Notes on Designing a Minibinder Against a DUF6262 Family Protein

The target is a DUF6262 family protein from Streptomyces, and the binder is an 80-residue minibinder.

Target sequence: MTDDARAKRTQTLAAAAKAKSQAKTDAAEKAIRTLVKRSEPITFQAVQREAGVSHAFLYNHPDLRGRIERLRAQARLAPAPASPADEQSTLVLALTGQITRLKKRHREEVQALRDALEQAHGENLDLRRELARRGGDTHRHKPESSDPADALPSRIRRHHWAAFGWPR

Starting binder, the first baseline: SSEAAELLAQVDQRISELAELAEDEKLSEDIKMVYTINDDQAVEAASAIRKHPGNPEYIEKGKSILKQQQAVIELIKASQ

In silico complex, binder last:
């Protein structure tokens, strides 16, 4: 492999990378104009979605970042009497904490429902054994003590009212 | 301004980290909303520090945003 061949390949890769970067810049600029024309809020997420480029590309491009920042500042309404950034900061912390606590409670509730289902399966098995002992016209259900709780959808309470009762 | 430069670098790094985490399409709408609000605040705080690195109010806001960014990072990672 000659030094000339390596240098030519390097130049070709650099030209391709520059063209790709320019195409992303053009897409982002078009997206910004489109959002402004539609009177839509200018955010990094909106431009990312409209242009099909990453947030990182937009944020690490000083000109595009600056344009987005300026347009966001221009679109801001008159400042609220209180510090609105401080209120949003408190809201983010409160919402983050609330979501974390709700997820923990949800995991605990799911586990309690799984435990209750396991207990009910054991009771059902015991009842079926009792019916078999009496020699009645019983249905033999294979003993499965571990049906996955993931087979129960999030609407378990609706399932209770929709379930068929035992024959009398 | 060295303090401002270090804080700005930290906030910018967490903006990039959160943007990557937020690409997970399985995130709930509540988490996406928290991320979006935080990103709006973080980019504004970084912009203010960049324009006025000697302003102590903007530096204090940046420190608050850094704590919030960490909380959102932990929220998203715990949801995955």
């Amino acid at each position: 492999m000659t030094d000339d061949a390596r240098a030519k390949r390097t130049q070709t890769l650099a030209a391709a990378a520059k063209a790709k970067s320019q195409a992303k810049t053009d897409a982002a600029e078009k997206a910004i104009r489109t959002l402004v024309k539609r009177s839509e809020p200018i955010t990094f997420q909106a431009v990312q979605r409209e242009a099909g480029v990453s947030h990182a590309f937009l944020y690490n491009h000083p000109d595009l970042r600056g344009r987005i920042e300026r347009l966001r500042a221009q679109a801001r309404l008159a400042p609220a009497p209180a510090s609105p950034a401080d209120e949003q900061s408190t809201l983010v912390l409160a919402l983050t904490g609330q979501i974390t606590r709700l997820k923990k409670r949800h995991r605990e509730e799911v586990q309690a429902l799984r435990d209750a289902l396991e207990q009910a399966h054991g009771e059902n098995l015991d009842l079926r054994r009792e019916l078999a002992r009496r020699g009645g016209d019983t249905h033999r259900h294979k003993p499965e003590s571990s049906d996955p709780a993931d087979a129960l959808p999030s609407r378990i309470r609706r399932h209770h009212w929709a379930a068929f009762g035992w024959p009398r | 301004s060295s303090e401002a430069a270090e804080l700005l670098a930290q906030v910018d790094q967490r903006i990039s980290e959160l943007a990557e985490l937020a690409e997970d399409e399985k995130l709930s709408e509540d988490i996406k909303m928290v991320y979006t609000i935080n990103d709006d605040q973080a980019v504004e705080a970084a912009s203010a520090i960049r324009k006025h690195p000697g302003n102590p109010e903007y530096i204090e806001k940046g420190k608050s945003i850094l704590k919030q960014q960490q909380a959102v990072i932990e929220l998203i990672k715990a949801s995955q």

Every structure and every outcome below was computed, not measured, so experiments might show something different.

1. With Glu23Thr + Tyr35Arg + Ser47Asp + Val72Ile, binding was predicted to weaken by a wide margin, so the starting design remained the baseline. In that design, Tyr35 on the binder's second helix hydrogen-bonded to target Gln45 and lay against it, while Ser47, further along the same helix, did the same with target Glu69. Glu23 on the first helix made slight contact with target Ser54, and Val72 on the third made slight contact with Val92 and Thr96. The model could not place the mutated binder with confidence, so none of the new contacts can be read. One likely contributor was Ser47Asp, which set a negative charge near the negative Glu69, but the four mutations were never separated.

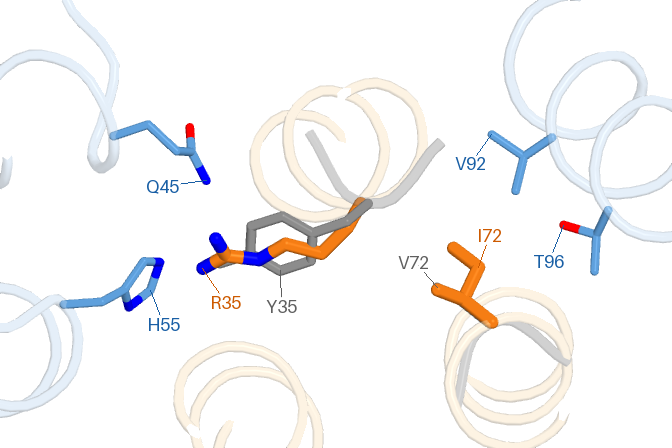
Tyr35Arg and Val72Ile near target residues Gln45, His55, Val92 and Thr96, with the old side chains in gray, the new ones in orange and the target's residues in blue. In every panel, a dashed line is a polar contact in that particular model; the description keeps to bonds found in a majority of the models.

2. In terms of binding, Ala19Val + Tyr35Ala + Gln41Met + Val72Phe was predicted to be a large step backward from the running best, and the baseline did not change. Ala19, on the binder's first helix, had rested against target His55. Tyr35 held its hydrogen bond to Gln45, and the side chain of Gln41 on the second helix hydrogen-bonded to the backbone of target Gln88. Again the model gave no trustworthy placement. Alanine and methionine cannot make the side-chain hydrogen bonds that tyrosine and glutamine had supplied, which may have contributed, though the round cannot say which mutation mattered most.

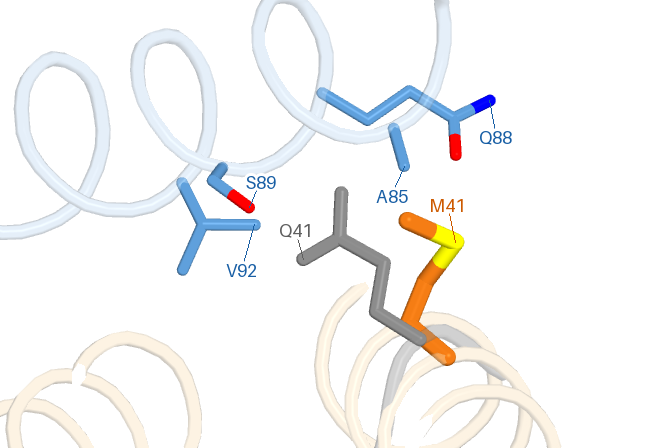
Gln41Met near target residues Ala85, Gln88, Ser89 and Val92.

3. Entry Glu44Asp — predicted effect: strongly favorable for binding. This single mutation became the new baseline. Residue 44 sits on the binder's second helix, where Glu44 had formed a salt bridge with target Arg76. Asp44 kept that bridge and added one with Arg72. The modelled pose also shifted: binder Asp30 gained a salt bridge with target Arg101, while the backbone hydrogen bond from binder Asp40 to Arg72 was lost, as was the contact between Leu75 and Ile99. The likeliest reading is that the shorter acid, in the new pose, was better placed to serve two positive charges at once.

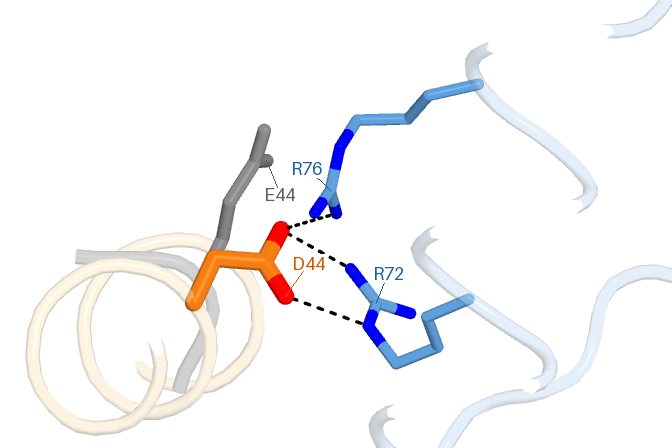
Glu44Asp near target residues Arg72 and Arg76.

4. I'd call Asp30Phe + Thr36Asp + Ile37Val + Leu75Ile neutral for binding the target, as far as the prediction goes, and the baseline stayed as it was. On the second helix, Asp30 gave up its salt bridge with target Arg101, and Phe30 lay against Thr96 instead. Asp36 settled on Gln45, which Thr36 had only grazed, while Val37 lost the contacts Ile37 had made with Thr90 and Leu91. On the third helix, residue 75 moved from Gln98 to Leu93, Thr96 and Gly97. Elsewhere, binder Lys61 gained a salt bridge with target Asp86. Gains and losses probably offset each other.

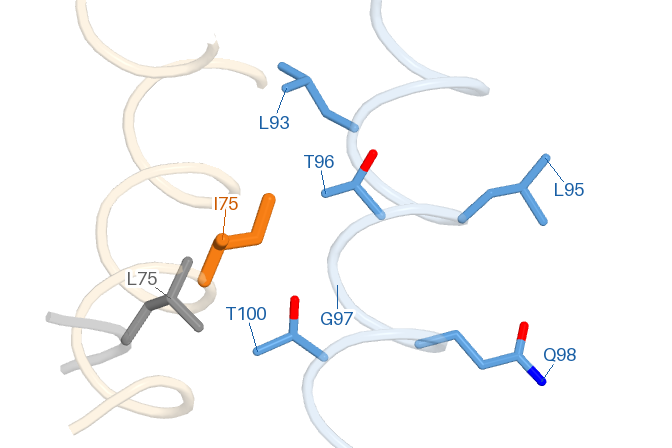
Leu75Ile near target residues Leu93, Leu95, Thr96, Gly97, Gln98 and Thr100.

5. Now, when it came to Thr36Glu + Asp40Asn, binding to the target was predicted to get better, and this pair joined Asp44 in the baseline. Thr36 had made only slight contact with target Gln45; Glu36 lay against Gln45 and formed a salt bridge with Arg49. Asp40 had been bridged to Arg72, and Asn40 gave up that charge pairing but rested on both Thr43 and Arg72. The shifted pose also lost the Asp30 salt bridge with Arg101 and contacts from Val34 and Ile37. The new charge pairing at position 36 may account for the gain, but the two mutations were not tested apart.

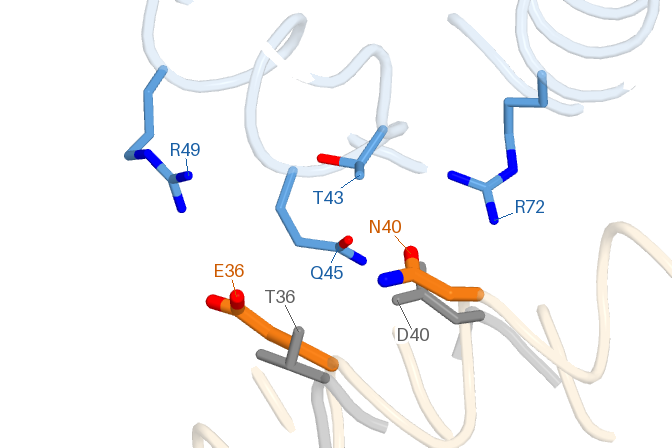
Asp40Asn and Thr36Glu near target residues Thr43, Gln45, Arg49 and Arg72.

6. With Glu36Asn + Asn40His + Asp44Tyr + Ser47Asn, binding was predicted to weaken greatly, so the baseline was kept. All four positions lie on the binder's second helix. Before the change, Glu36 paired with target Arg49, Asn40 rested on Thr43 and Arg72, Asp44 bridged Arg72 and Arg76, and Ser47 lay against Glu69. The mutated complex had no reliable modelled pose. Two acids facing target arginines had been replaced by uncharged residues, a plausible cause, although the other two mutations may have contributed.

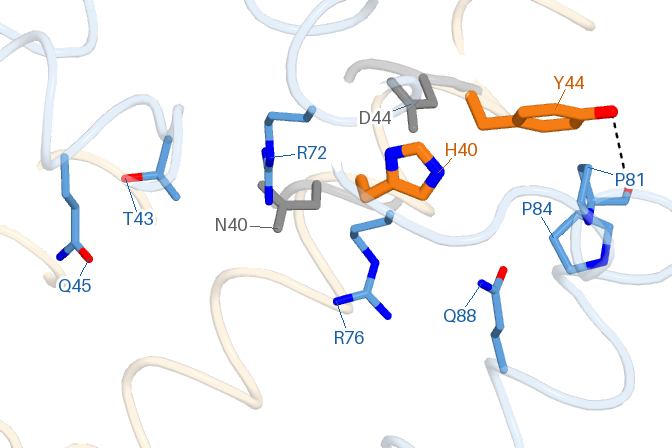
Asp44Tyr and Asn40His near target residues Thr43, Gln45, Arg72, Arg76, Pro81, Pro84 and Gln88.

7. In terms of binding, Gln68Asn was predicted to be neither a gain nor a loss relative to the running best, and the baseline stood. Gln68, on the binder's third helix, had made slight contact with target Ser89, Thr90 and Leu93. The shorter Asn68 lay against Leu91 instead, and in the shifted pose binder Val34 picked up contact with Leu95. Since Gln68 had contributed little, it is unsurprising that another small polar side chain was tolerated.

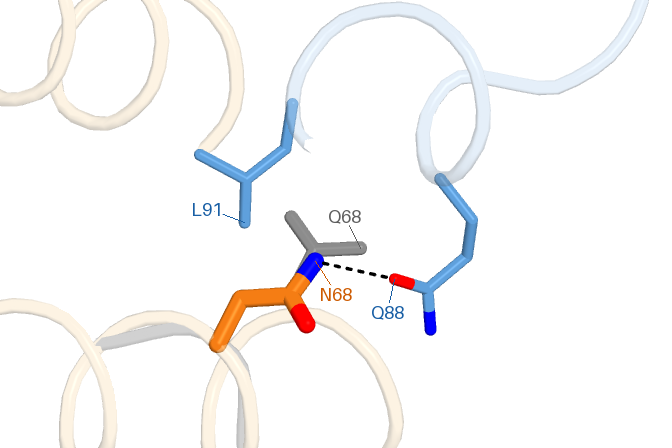
Gln68Asn near target residues Gln88 and Leu91.

8. Entry Ala71Leu — predicted effect: neutral for binding. The baseline was not replaced. Ala71, also on the third helix, had no lasting contact with the target, and the larger Leu71 managed only a light touch on Thr96 as the pose shifted. Extra greasy bulk probably brings little when it finds so little surface to cover.

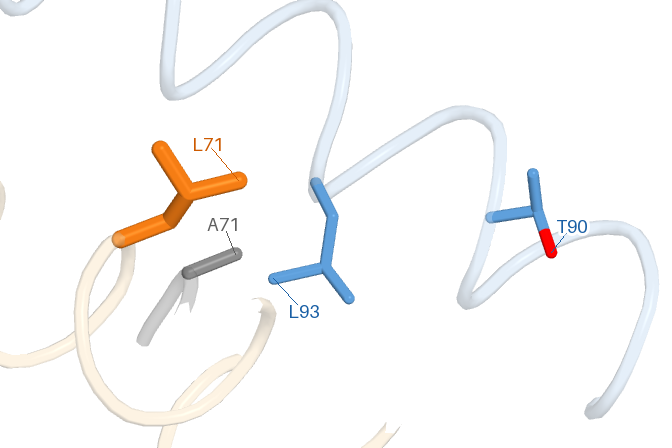
Ala71Leu near target residues Thr90 and Leu93.

9. I'd call Ser16Asn + Ile37Lys + Ser47Ala + Ser64Leu a predicted winner for binding the target, and all four mutations entered the baseline. On the first helix, Ser16 had no steady contact, whereas Asn16 hydrogen-bonded to target Asn60. On the second, Ile37 had also been idle, and Lys37 lightly touched Asp86, Ser89 and Thr90. Ala47 still lay against Glu69, as Ser47 had. On the third helix, Leu64 brushed Glu87. Binder Arg50 also came to rest on target Arg65. The new hydrogen bond may have helped, but the round does not divide the credit.

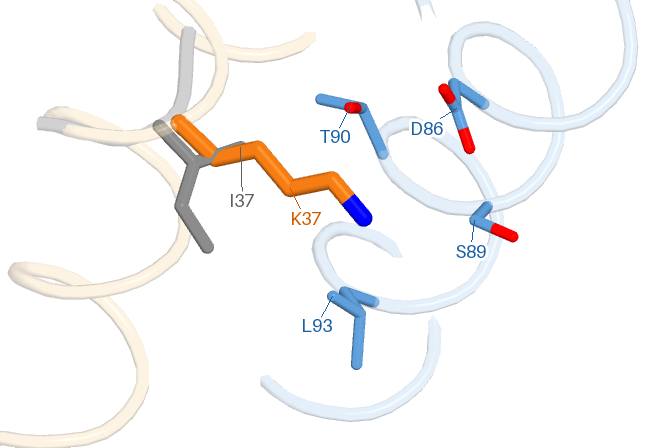
Ile37Lys near target residues Asp86, Ser89, Thr90 and Leu93.

10. Now, when it came to Ala19Leu + Glu23Ser + Asn40Ser + Ala47Arg, binding to the target was predicted to get much worse, and the baseline held. Ala19 had rested on target His55, Glu23 had touched Ser54 lightly, Asn40 had covered Thr43 and Arg72, and Ala47 had lain against Glu69. The model lost confidence in the placement. Arg47 might have been expected to pair with the negative Glu69, so charge alone does not explain the result. The added size at positions 19 and 47 is one possible cause, not an established one.

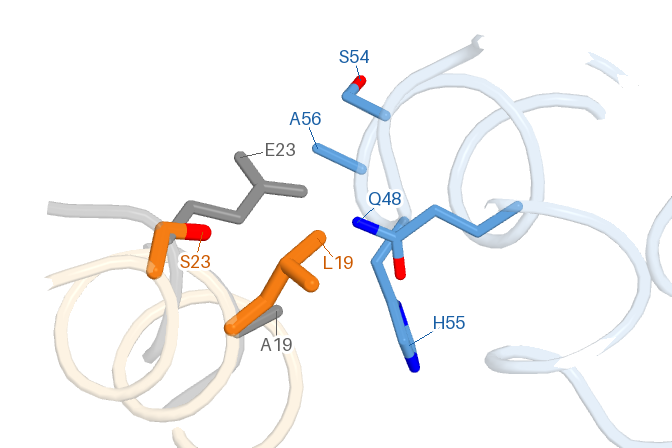
Glu23Ser and Ala19Leu near target residues Gln48, Ser54, His55 and Ala56.

11. With Arg50Trp, binding was predicted to weaken, and the baseline was unchanged. Arg50, on the binder's second helix, had hydrogen-bonded to target Tyr59, formed a salt bridge with Glu69 and lain against Arg65, despite the like charge there. Trp50 kept no steady contact at all. Binder Asp12 did gain a salt bridge with Arg65, and Val43 a contact with Arg72, but these did not make up the difference. Because this mutation was made alone, the loss belongs to it: tryptophan is large and aromatic, but it has no charge to offer Glu69.

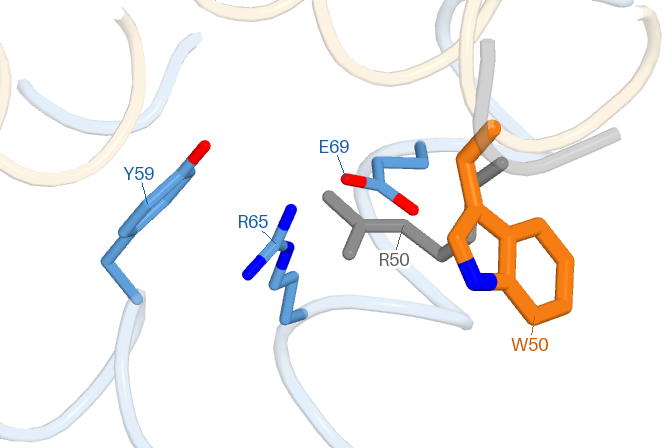
Arg50Trp near target residues Tyr59, Arg65 and Glu69.

12. In terms of binding, Asp44Val + Leu75His was predicted to be a large step backward from the running best, so the baseline remained. Asp44 had bridged target Arg72 and Arg76, while Val44 only grazed Arg72. On the third helix, Leu75 had touched Ala94 and Gly97 lightly, and His75 made no steady contact. Binder Arg50 also lost its contact with Arg65. The removal of a negative charge from between two arginines probably weighed heavily, though Leu75His cannot be cleared of blame.

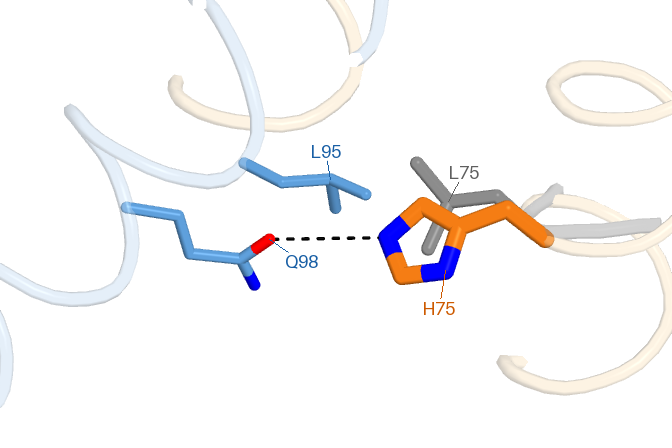
Leu75His near target residues Leu95 and Gln98.

13. Entry Tyr35Lys — predicted effect: strongly unfavorable for binding. The baseline stayed in place. Tyr35 had by then only slight contact with target Gln45 and His55, and Lys35 had none that lasted. The pose shifted, and the neighboring Glu36 lost both its contact with Gln45 and its salt bridge with Arg49. New contacts from binder Gln41, Gln68 and Leu75 did not compensate. Tyr35's own contacts were too slight to explain so large a drop; the loss at Glu36 is a likelier part of the answer.

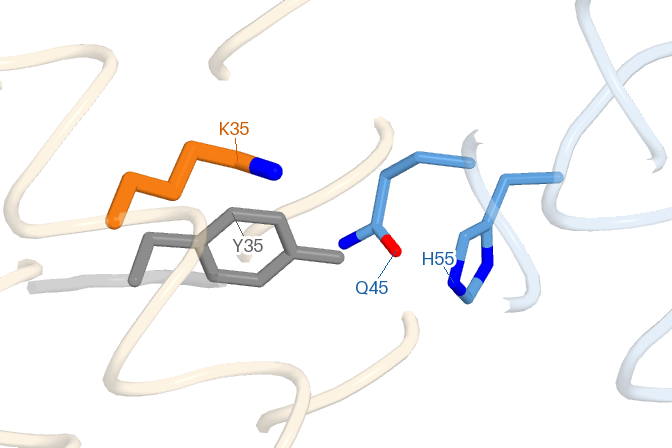
Tyr35Lys near target residues Gln45 and His55.

14. I'd call Tyr35Pro + Glu36Lys + Arg50Tyr + Leu75Thr a clear predicted loser for binding the target, by a wide margin, and the baseline was kept. The round altered Tyr35, the Glu36 salt bridge with target Arg49, Arg50's contacts with Tyr59, Arg65 and Glu69, and the light touch of Leu75 on Ala94 and Gly97. No dependable pose emerged. Proline tends to disrupt a helix, and here it was placed in one that carries much of the interface, so it is a reasonable suspect among the four.

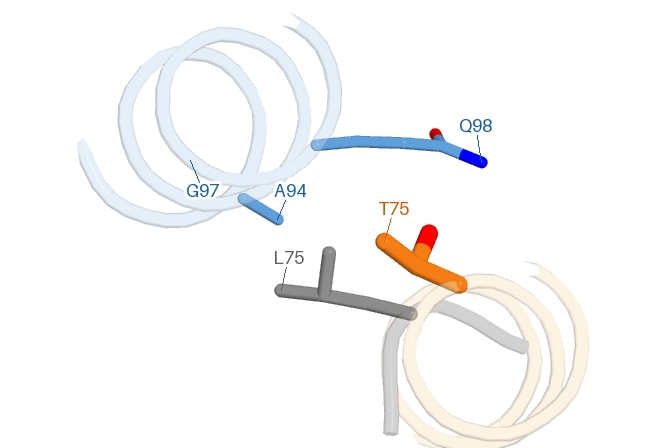
Leu75Thr near target residues Ala94, Gly97 and Gln98.

15. Now, when it came to Glu23Ser + Asn38Ala + Asn40Asp + Asp44Glu, binding to the target was predicted to get worse, and the baseline was not displaced. Ser23 and Ala38 lost the slight contacts that Glu23 and Asn38 had made with target Ser54 and Thr90. Asp40 bridged Arg72 and Arg76 and added a backbone hydrogen bond to Arg72, while Glu44 kept only Arg76. Elsewhere, Glu36 lost its salt bridge with Arg49, and Arg50 its contact with Arg65. Moving the acid from 44 to 40 kept the arginines paired, so the losses elsewhere may have mattered more.

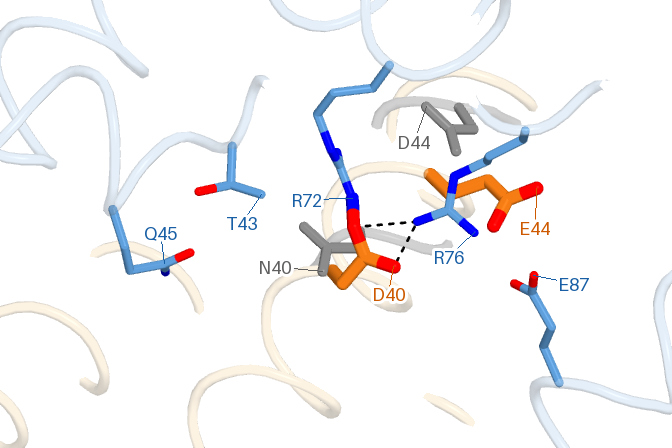
Asn40Asp and Asp44Glu near target residues Thr43, Gln45, Arg72, Arg76 and Glu87.

The best design overall was therefore the baseline set in round 9, predicted to bind far better than the starting binder. It carries Ser16Asn, Thr36Glu, Ile37Lys, Asp40Asn, Glu44Asp, Ser47Ala and Ser64Leu.

Final binder: SSEAAELLAQVDQRINELAELAEDEKLSEDIKMVYEKNDNQAVDAAAAIRKHPGNPEYIEKGKLILKQQQAVIELIKASQ

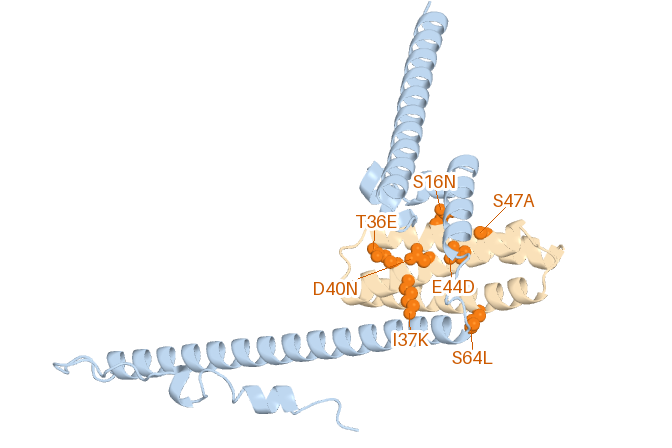
The whole final complex, with the target in pale blue, the binder in pale orange and the side chains that differ from the start shown as orange spheres.

What does this target want from a binder? The predictions favor a second helix that matches the target's charges. Position 44 wants a short acid facing Arg72 and Arg76: aspartate beat glutamate when tested alone, and tyrosine, valine and a return to glutamate all appeared in losing groups. Position 36 seems to want glutamate for Arg49, though that gain was shared with Asp40Asn. Position 50 wants arginine, for Tyr59 and Glu69; tryptophan alone was worse. Position 35 wants tyrosine, since lysine alone was much worse, even if the contacts only partly say why.

Other preferences are less certain. Asparagine at 40 and a small alanine at 47 arrived in winning groups, and their later replacements fell in losing ones. Alanine at 19, against His55, looks best left small. Asn16 may help through Asn60. On the third helix, positions 68 and 71 tolerated single changes, so they offer freedom but little predicted gain.

The predictions advise against removing the acids that face the arginines, losing the positive charge near Glu69, or changing Tyr35. Asp12, Ile15, Asp39 and Val43 also touch the target in the final model, but they were never varied, so their importance remains untested.